# Reading a nanobody interface through its substitutions

The starting design is a 122-residue nanobody set against helices and strands of an HTH-domain transcriptional regulator from Halapricum desulfuricans.

Target: MPQSFQEVAAAEPDPDQALAIVFGLNGSERTAYAALCESDEPMSVQELADELDCALTTAYRIVDTLEAHRLVESKIIRDSTCQRSVYEAADPAVVAERMEAQVDQAYTDCRNAVETFATDPVADCGLFESGDRK

Starting nanobody: QVQLQESGGGLVQAGGSLRLSCAASGNLSGFEFMGWYRQAPGKERELVAGILDDGLTLYADSVKGRFTISRDNAKNTVYLQMNSLKPEDTAVYYCAVKLIRWDSDDSNYKYWGQGTQVTVSS

This is the structural model for those sequences.
């Protein structure tokens, strides 16, 4: 029998594992987030690529993913001849509140599914075609 | 709202060239990113090439030296010149733009084209 739920409980998840569990972040994405949290200044994509020693395309993809989860925020800095986007980590307290809300929603959804199992047999997905393919 | 008009896809023999175009129109606030992603059947969409708001270009390792991205700011158009095409470049190519966010309350500045098929036969 699968034990992934029990494995999570037994592992005593730390904040890094919480990011993986709640947002599905891979190791590179969590490392980038940590770098942004530890930085005193917002970072450009080039600066993040340099910090992580990765390709610029990799850094851009990571930043885009983190921004989609609202874990980083973009800002514009302007020089006399150019402008560029820089990124900084969102407030950890705000992120923590959002993670708690997602865990609460997941709990509610799981409980509803369990309740439905008891009263509405797992059966013909034809009646609920749009809901069975995600 | 921003609309993207893609063109330039098609069928080409290996070693050939194509030039993709993507023109943006609508309520434009300036571009943080303009570029191209691609998705082959059964694979995840991947970033191919892009231009950032400071003019820095980025390329996937698999296309460096063969593809060149450029932008015409007057026309709000990004171009992808694809040379020395290989069968492995066969995919649906999607134009992608990300607008500069001037107001932190705006929720989504990312826009995608409908995609254009590029097929490279051997």
């Amino acid at each position: 029998m699968p034990q992934s739920f029990q494995e999570v409980a037994a592992a005593e998840p730390d904040p890094d594992q919480a990011l993986a569990i709640v947002f599905g972040l891979n190791g590179s994405e969590r490392t980038a987030y940590a770098a942004l949290c530890e930085s005193d200044e917002p970072m450009s994509v080039q600066e993040l690529a340099d910090e992580l020693d990765c390709a610029l395309t990799t850094a851009y993809r990571i930043v885009d993913t983190l921004e989609a989860h609202r874990l980083v925020e973009s800002k514009i800095i302007r020089d006399s001849t150019c402008q560029r986007s820089v990124y900084e980590a969102a407030d950890p307290a705000v992120v923590a509140e959002r993670m708690e809300a997602q865990v609460d929603q997941a709990y509610t959804d799981c409980r509803n599914a369990v309740e439905t199992f008891a009263t509405d047999p797992v059966a013909d997905c034809g009646l609920f075609e749009s809901g069975d393919r995600k | 709202q921003v609309q993207l008009q893609e063109s330039g896809g098609g069928l080409v023999q290996a070693g050939g060239s194509l030039r993709l175009s993507c023109a943006a129109s609508g309520n434009l606030s300036g571009f943080e990113f303009m570029g191209w992603y691609r998705q082959a059947p059964g694979k995840e969409r991947e970033l191919v090439a892009g231009i950032l708001d400071d003019g820095l270009t980025l390329y996937a390792d698999s296309v460096k030296g063969r593809f060149t991205i450029s932008r015409d700011n007057a026309k709000n158009t990004v171009y992808l010149q694809m040379n020395s095409l290989k069968p492995e470049d066969t995919a649906v190519y999607y134009c992608a733009v990300k607008l500069i966010r001037w107001d932190s309350d705006d929720s989504n500045y990312k826009y995608w084209g409908q995609g254009t098929q590029v097929t490279v036969s051997s």

Every structure and binding verdict here comes from computation, not measurement. Numbering runs sequentially along each chain, and residues belong to the nanobody unless marked as the target's.

Phe33 (CDR1), Leu47 (framework), and Leu52 and Leu58 (CDR2) surround target Tyr60. In CDR3, Lys98, Arg101 and Lys110 form salt bridges with an acidic patch, target Asp64 and Glu67. Each variant is made from the best design so far, called the parent sequence.

## Leu56Glu, Thr57Pro and Lys110Thr

In CDR2, Leu56 rests against target Gln46 and Leu56, and Thr57 grazes that target leucine. Lys110 pairs with target Asp64. Do these substitutions impair binding?

Prediction: Yes, severely, and no reliable pose emerges. Lost packing, a lost salt bridge or proline's backbone constraint could each contribute.

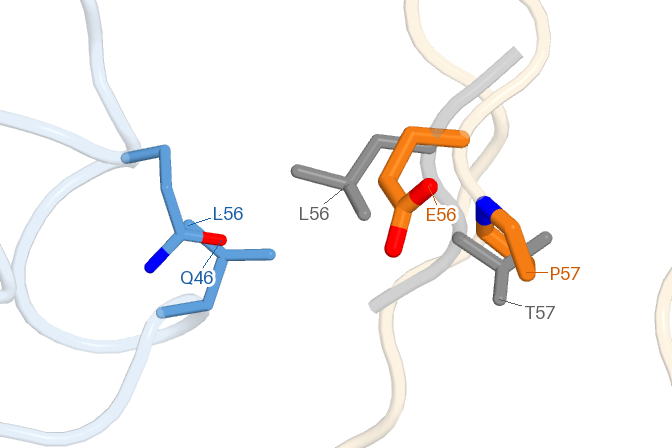
Leu56Glu and Thr57Pro on the parent's pose near target Gln46 and Leu56, with old side chains gray, new ones orange and target residues blue. The close-ups each come from a single predicted structure, whose polar contacts are dashed; a bond that most other predictions lack is treated as absent in the text.

## Phe33Ile

Phe33 lies against target Tyr60. Does isoleucine compromise binding relative to the parent sequence?

Prediction: Yes, greatly, leaving the nanobody's placement uncertain. Both residues are hydrophobic, so the flat ring's shape probably matters.

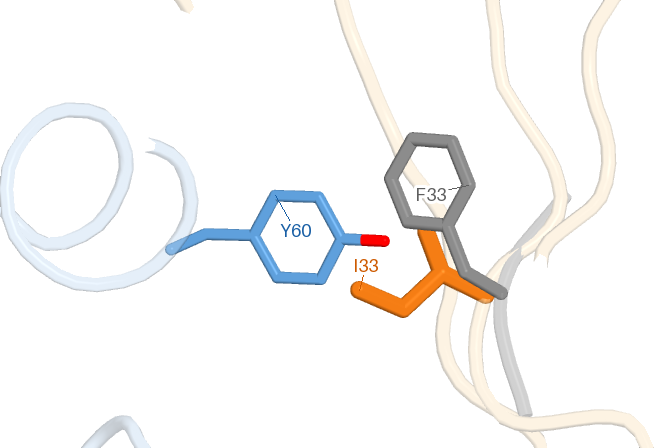
Phe33Ile on the parent's pose beside target Tyr60.

## Asp54Thr and Arg101Tyr

Asp54 in CDR2 contacts target Arg84, while Arg101 pairs with target Glu67. Will the target be bound less tightly after these substitutions?

Prediction: Yes, far less tightly, with no dependable pose. Each removes a charge near an opposite one, so either could be responsible.

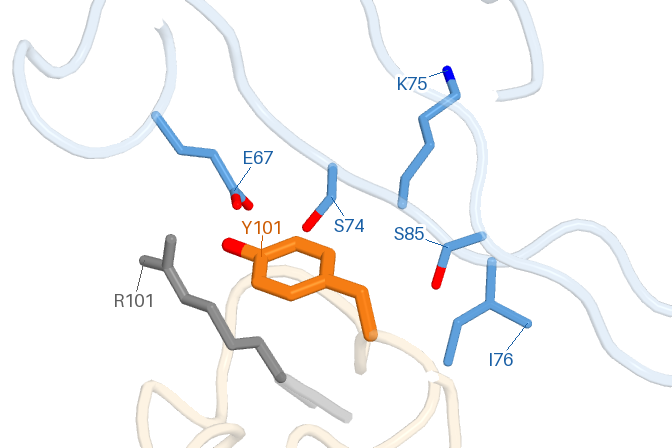
Arg101Tyr with target Glu67, Ser74, Lys75, Ile76 and Ser85.

## Lys98Asn and Trp102Asp

Lys98 bridges target Asp64 and Glu67, and Trp102 in CDR3 brushes target Arg78. Is binding better after these substitutions, or not?

Prediction: It is worse, and the pose is uncertain. Neutral asparagine cannot keep the salt bridges, a plausible cause, although Trp102Asp may contribute.

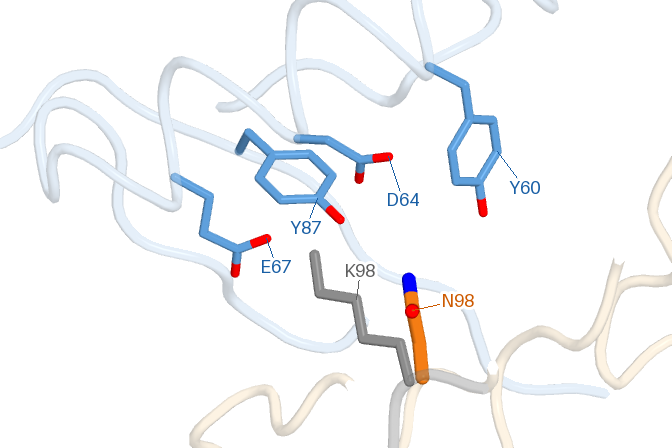
Lys98Asn with target Tyr60, Asp64, Glu67 and Tyr87.

## Thr57Val, Leu58Ala and Arg101Lys

Thr57 skims target Leu56, Leu58 covers target Leu56, Thr57 and Tyr60, and Arg101 pairs with target Glu67. Can these substitutions be regarded as beneficial?

Prediction: No, they are highly detrimental, and no convincing pose results. Alanine may leave a hydrophobic gap, but its effect is not isolated.

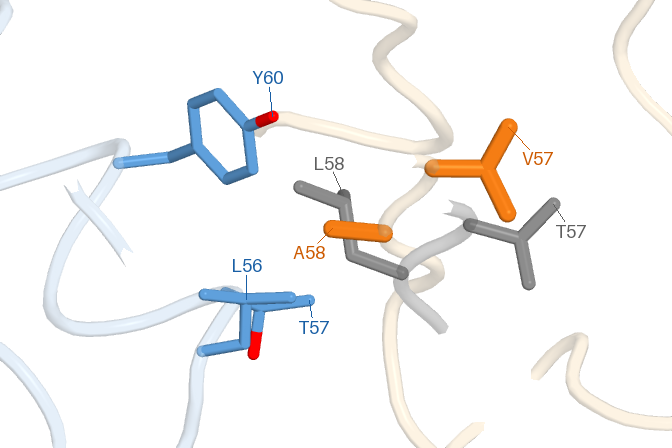
Leu58Ala and Thr57Val with target Leu56, Thr57 and Tyr60.

## Phe33Tyr, Leu56Met and Thr57Trp

Phe33 meets target Tyr60, Leu56 meets target Gln46 and Leu56, and Thr57 just reaches that target leucine. If these substitutions were made, would binding suffer?

Prediction: Yes, badly, with no reliable placement. The added hydroxyl or tryptophan's bulk might crowd the interface.

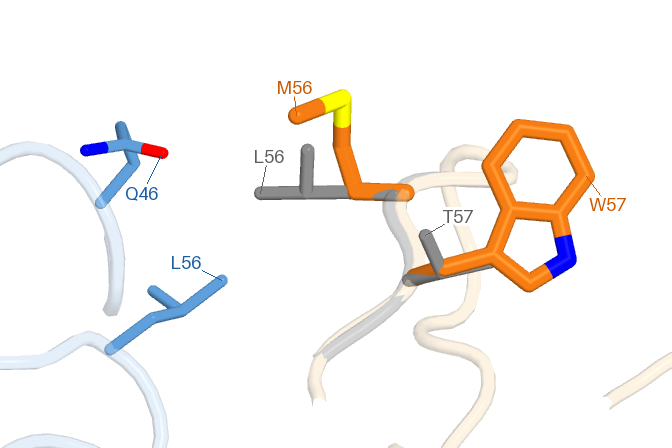
Leu56Met and Thr57Trp on the parent's pose near target Gln46 and Leu56.

## Gly30Glu, Ile100Tyr and Asn108Lys

Ile100 in CDR3 touches target Ile76, while Gly30 (CDR1) and Asn108 (CDR3) make no lasting contact. Do these substitutions impair binding?

Prediction: No, they improve it, and this variant becomes the parent sequence. Tyr100 still touches target Ile76. Arg101 gains a hydrogen bond to the backbone of target Ala68 and packing against target Arg70, which also bonds to the backbone of Asp103. Glu32 loses contact with target Ser85. CDR3 may be better seated, though no single substitution can be credited.

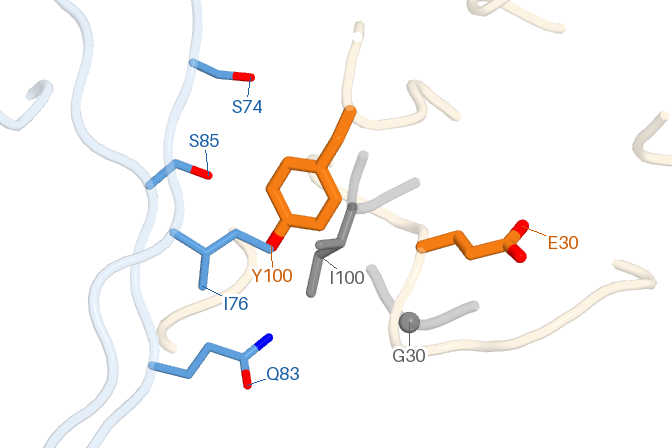
Ile100Tyr and Gly30Glu with target Ser74, Ile76, Gln83 and Ser85.

## Leu52Tyr, Tyr59Asn and Asp103Tyr

Leu52 presses on target Tyr60. The backbones of Tyr59 (CDR2) and Asp103 (CDR3) hydrogen-bond to target Thr57 and Arg70 respectively, with Asp103 near target Glu73. Do these substitutions compromise binding?

Prediction: Yes, greatly, and the pose is unresolved. Crowding at target Tyr60 might outweigh any relief of repulsion from target Glu73.

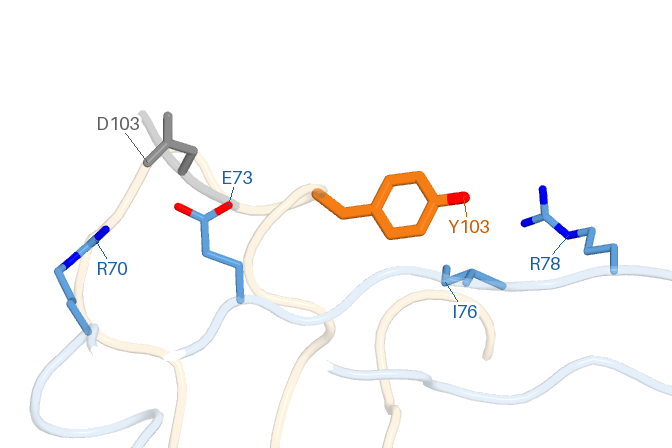
Asp103Tyr on the parent's pose near target Arg70, Glu73, Ile76 and Arg78.

## Arg101Lys

Arg101 now hydrogen-bonds to the backbone of target Glu67 and Ala68, and lies against target Arg70 despite their like charges. Will the target be bound less tightly with lysine?

Prediction: Yes, far less tightly, without a trustworthy pose. Charge is preserved, suggesting that arginine's flat guanidinium group, with its several hydrogen-bond donors, is what counts.

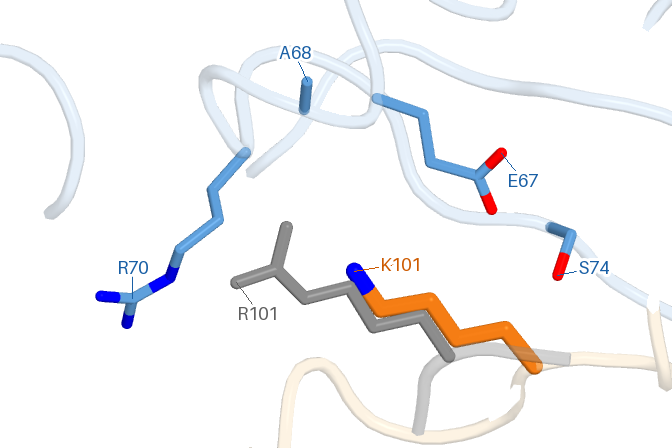
Arg101Lys with target Glu67, Ala68, Arg70 and Ser74.

## Phe33Val and Asp105Trp

Phe33 contacts target Tyr60, and the backbone of Asp105 in CDR3 bonds to target Arg70. Is binding better after these substitutions, or not?

Prediction: It is much worse, with no clear placement. Losing the ring echoes Phe33Ile, although tryptophan may also interfere.

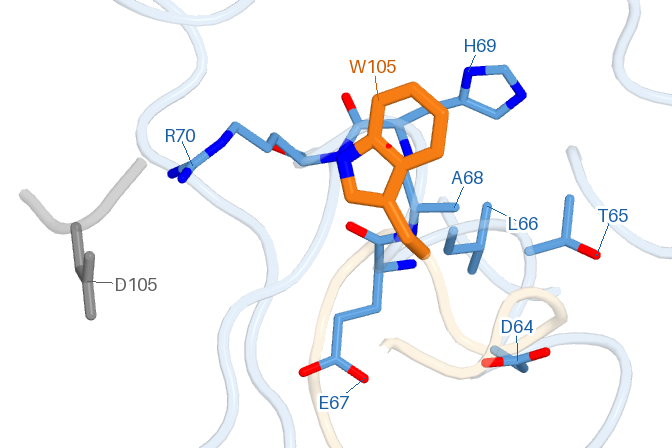
Asp105Trp on the parent's pose beside target Asp64 through Arg70.

## Asp106Glu

Asp106 in CDR3 forms a salt bridge with target Arg70. Can lengthening it to glutamate be regarded as beneficial?

Prediction: No, it is essentially inconsequential, and the parent sequence stays. Glu106 holds no steady contact, while Leu47 gains one with target Arg61. The bridge may be dispensable, or its loss offset.

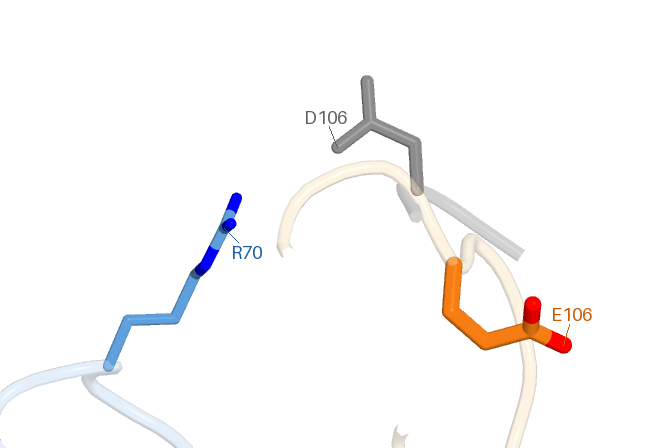
Asp106Glu with target Arg70.

## Leu58Val and Arg101Thr

Leu58 sits against target Leu56 and Tyr60, while Arg101 engages target Glu67, Ala68 and Arg70. If these substitutions were made, would binding suffer?

Prediction: Yes, heavily, leaving no dependable pose. These shorter, beta-branched side chains may fail to reach the original partners.

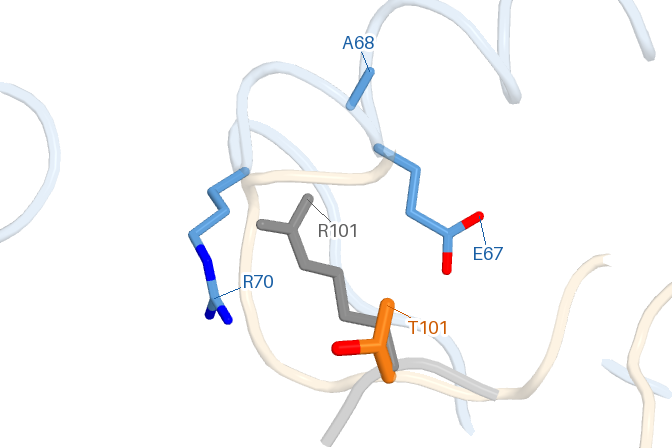
Arg101Thr on the parent's pose near target Glu67, Ala68 and Arg70.

## Asp53Asn

Asp53 in CDR2 touches target Arg84 and hydrogen-bonds to the side chain and backbone of target Ser85. Does asparagine impair binding?

Prediction: No, it improves binding and is carried forward. Asn53 instead touches target Ile76, Asp54 bonds to the backbone of target Ser85, and Glu32 gains packing and a hydrogen bond with target Tyr60. Tyr59, Arg101 and Asp103 lose their bonds to target Thr57, Ala68 and Arg70 respectively. A neutral amide may let CDR2 settle more favorably along the strands.

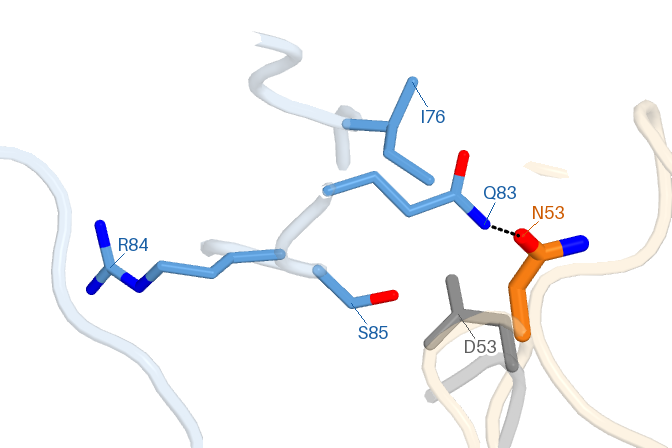
Asp53Asn with target Ile76, Gln83, Arg84 and Ser85.

## Glu32Trp and Leu52Met

Glu32 in CDR1 hydrogen-bonds to target Tyr60 and Tyr87, and Leu52 adjoins target Tyr60. Do these substitutions compromise binding?

Prediction: Yes, greatly. Trp32 spreads over target Ser74, Lys75 and Ser85 through Tyr87, bonding to the last, and Met52 still meets target Tyr60. However, position 32 leaves target Tyr60, Asn53 leaves target Ile76, and Tyr100 and Arg101 lose hydrogen bonds to target Ser85 and Glu67 respectively. The new bulk may displace more useful contacts.

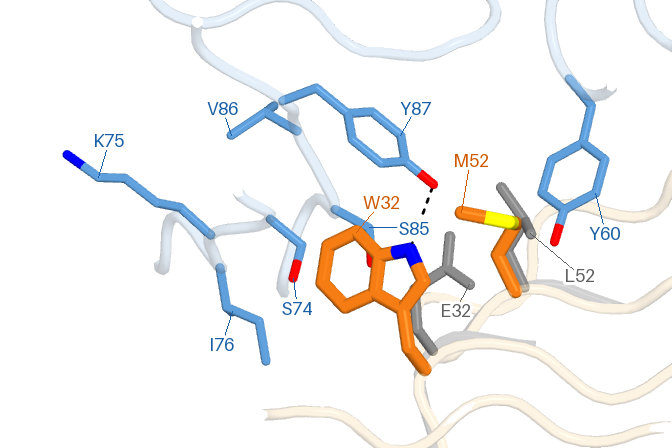
Glu32Trp and Leu52Met with target Tyr60, Ser74 through Ile76, and Ser85 through Tyr87.

## Trp102Arg and Ser104Gly

In CDR3, Trp102 now grazes target Glu73 and Ser74, and Ser104 brushes target Arg70. Will the target be bound less tightly after these substitutions?

Prediction: No, more tightly, and both join the parent sequence. Arg102 scarcely reaches target Arg70, and Gly104 has no stable partner. Leu52 gains packing and Asp54 a backbone hydrogen bond, both with target Ser85. Leu56 leaves target Leu56, and Tyr100 leaves target Ile76 and Ser85. These contacts do not readily explain the gain.

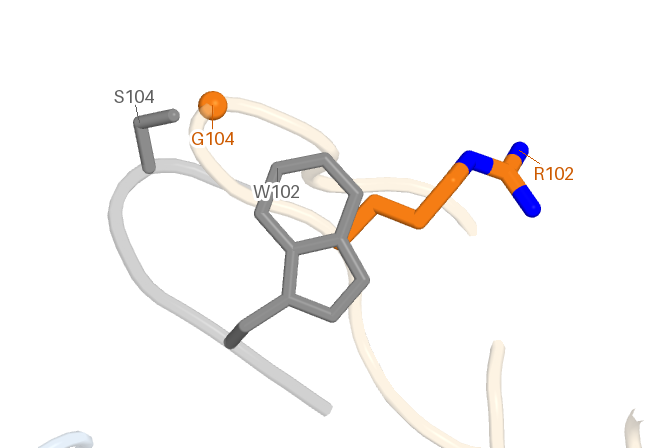
Trp102Arg and Ser104Gly, with the old binder laid onto the new pose and no target residue near enough to draw.

## Arg101Gly

Arg101 bonds to the backbone of target Glu67 and leans on target Arg70. Is binding better with glycine, or not?

Prediction: It is worse. Gly101 makes no steady contact, and Leu52, Asn53 and Asp54 lose packing with target Ser85, Ile76 and Gln83 respectively. Renewed CDR2 contacts with target Leu56 and Thr57 apparently cannot compensate.

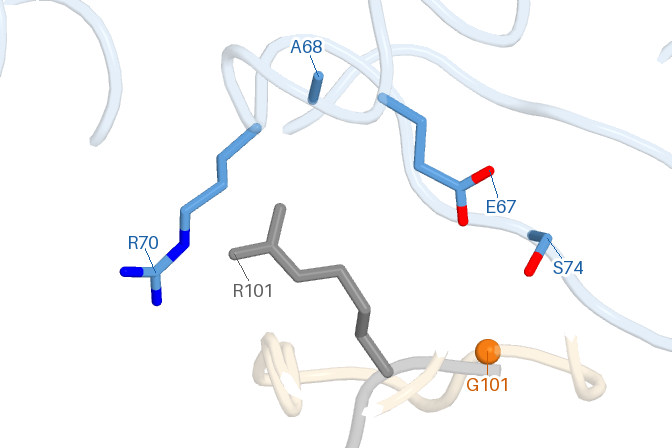
Arg101Gly with target Glu67, Ala68, Arg70 and Ser74.

## What this target wants from a binder

The best design carries Gly30Glu, Asp53Asn, Ile100Tyr, Trp102Arg, Ser104Gly and Asn108Lys. Its modelled interface is confident, and its predicted binding far exceeds the starting design's.

Final nanobody: QVQLQESGGGLVQAGGSLRLSCAASGNLSEFEFMGWYRQAPGKERELVAGILNDGLTLYADSVKGRFTISRDNAKNTVYLQMNSLKPEDTAVYYCAVKLYRRDGDDSKYKYWGQGTQVTVSS

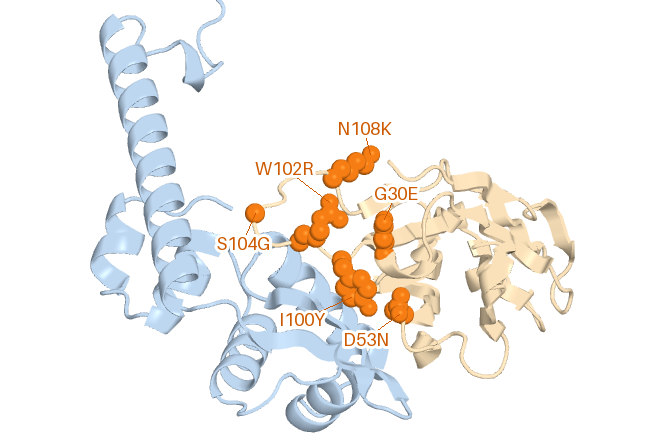
The final complex, with the target pale blue, the binder pale orange and substituted side chains as orange spheres.

The predictions favor a hydrophobic cluster around target Tyr60, with phenylalanine at 33 and leucines at 52 and 58, bordered by Glu32 hydrogen-bonding to target Tyr60 and Tyr87. Lys98 and Lys110 complement the acidic helix. Arginine at 101 engages target Glu67 and Arg70, while neutral Asn53, Asp54 and aromatic Tyr100 line the strands. The preferences at 33, 53 and 101 are the clearest, because single substitutions isolate them.

The predictions disfavor replacing Arg101, even with lysine, or removing the ring of Phe33. Less certainly, since those substitutions come in groups, they also argue against shrinking Leu58, neutralizing Lys98 or Lys110, and adding bulk around target Tyr60.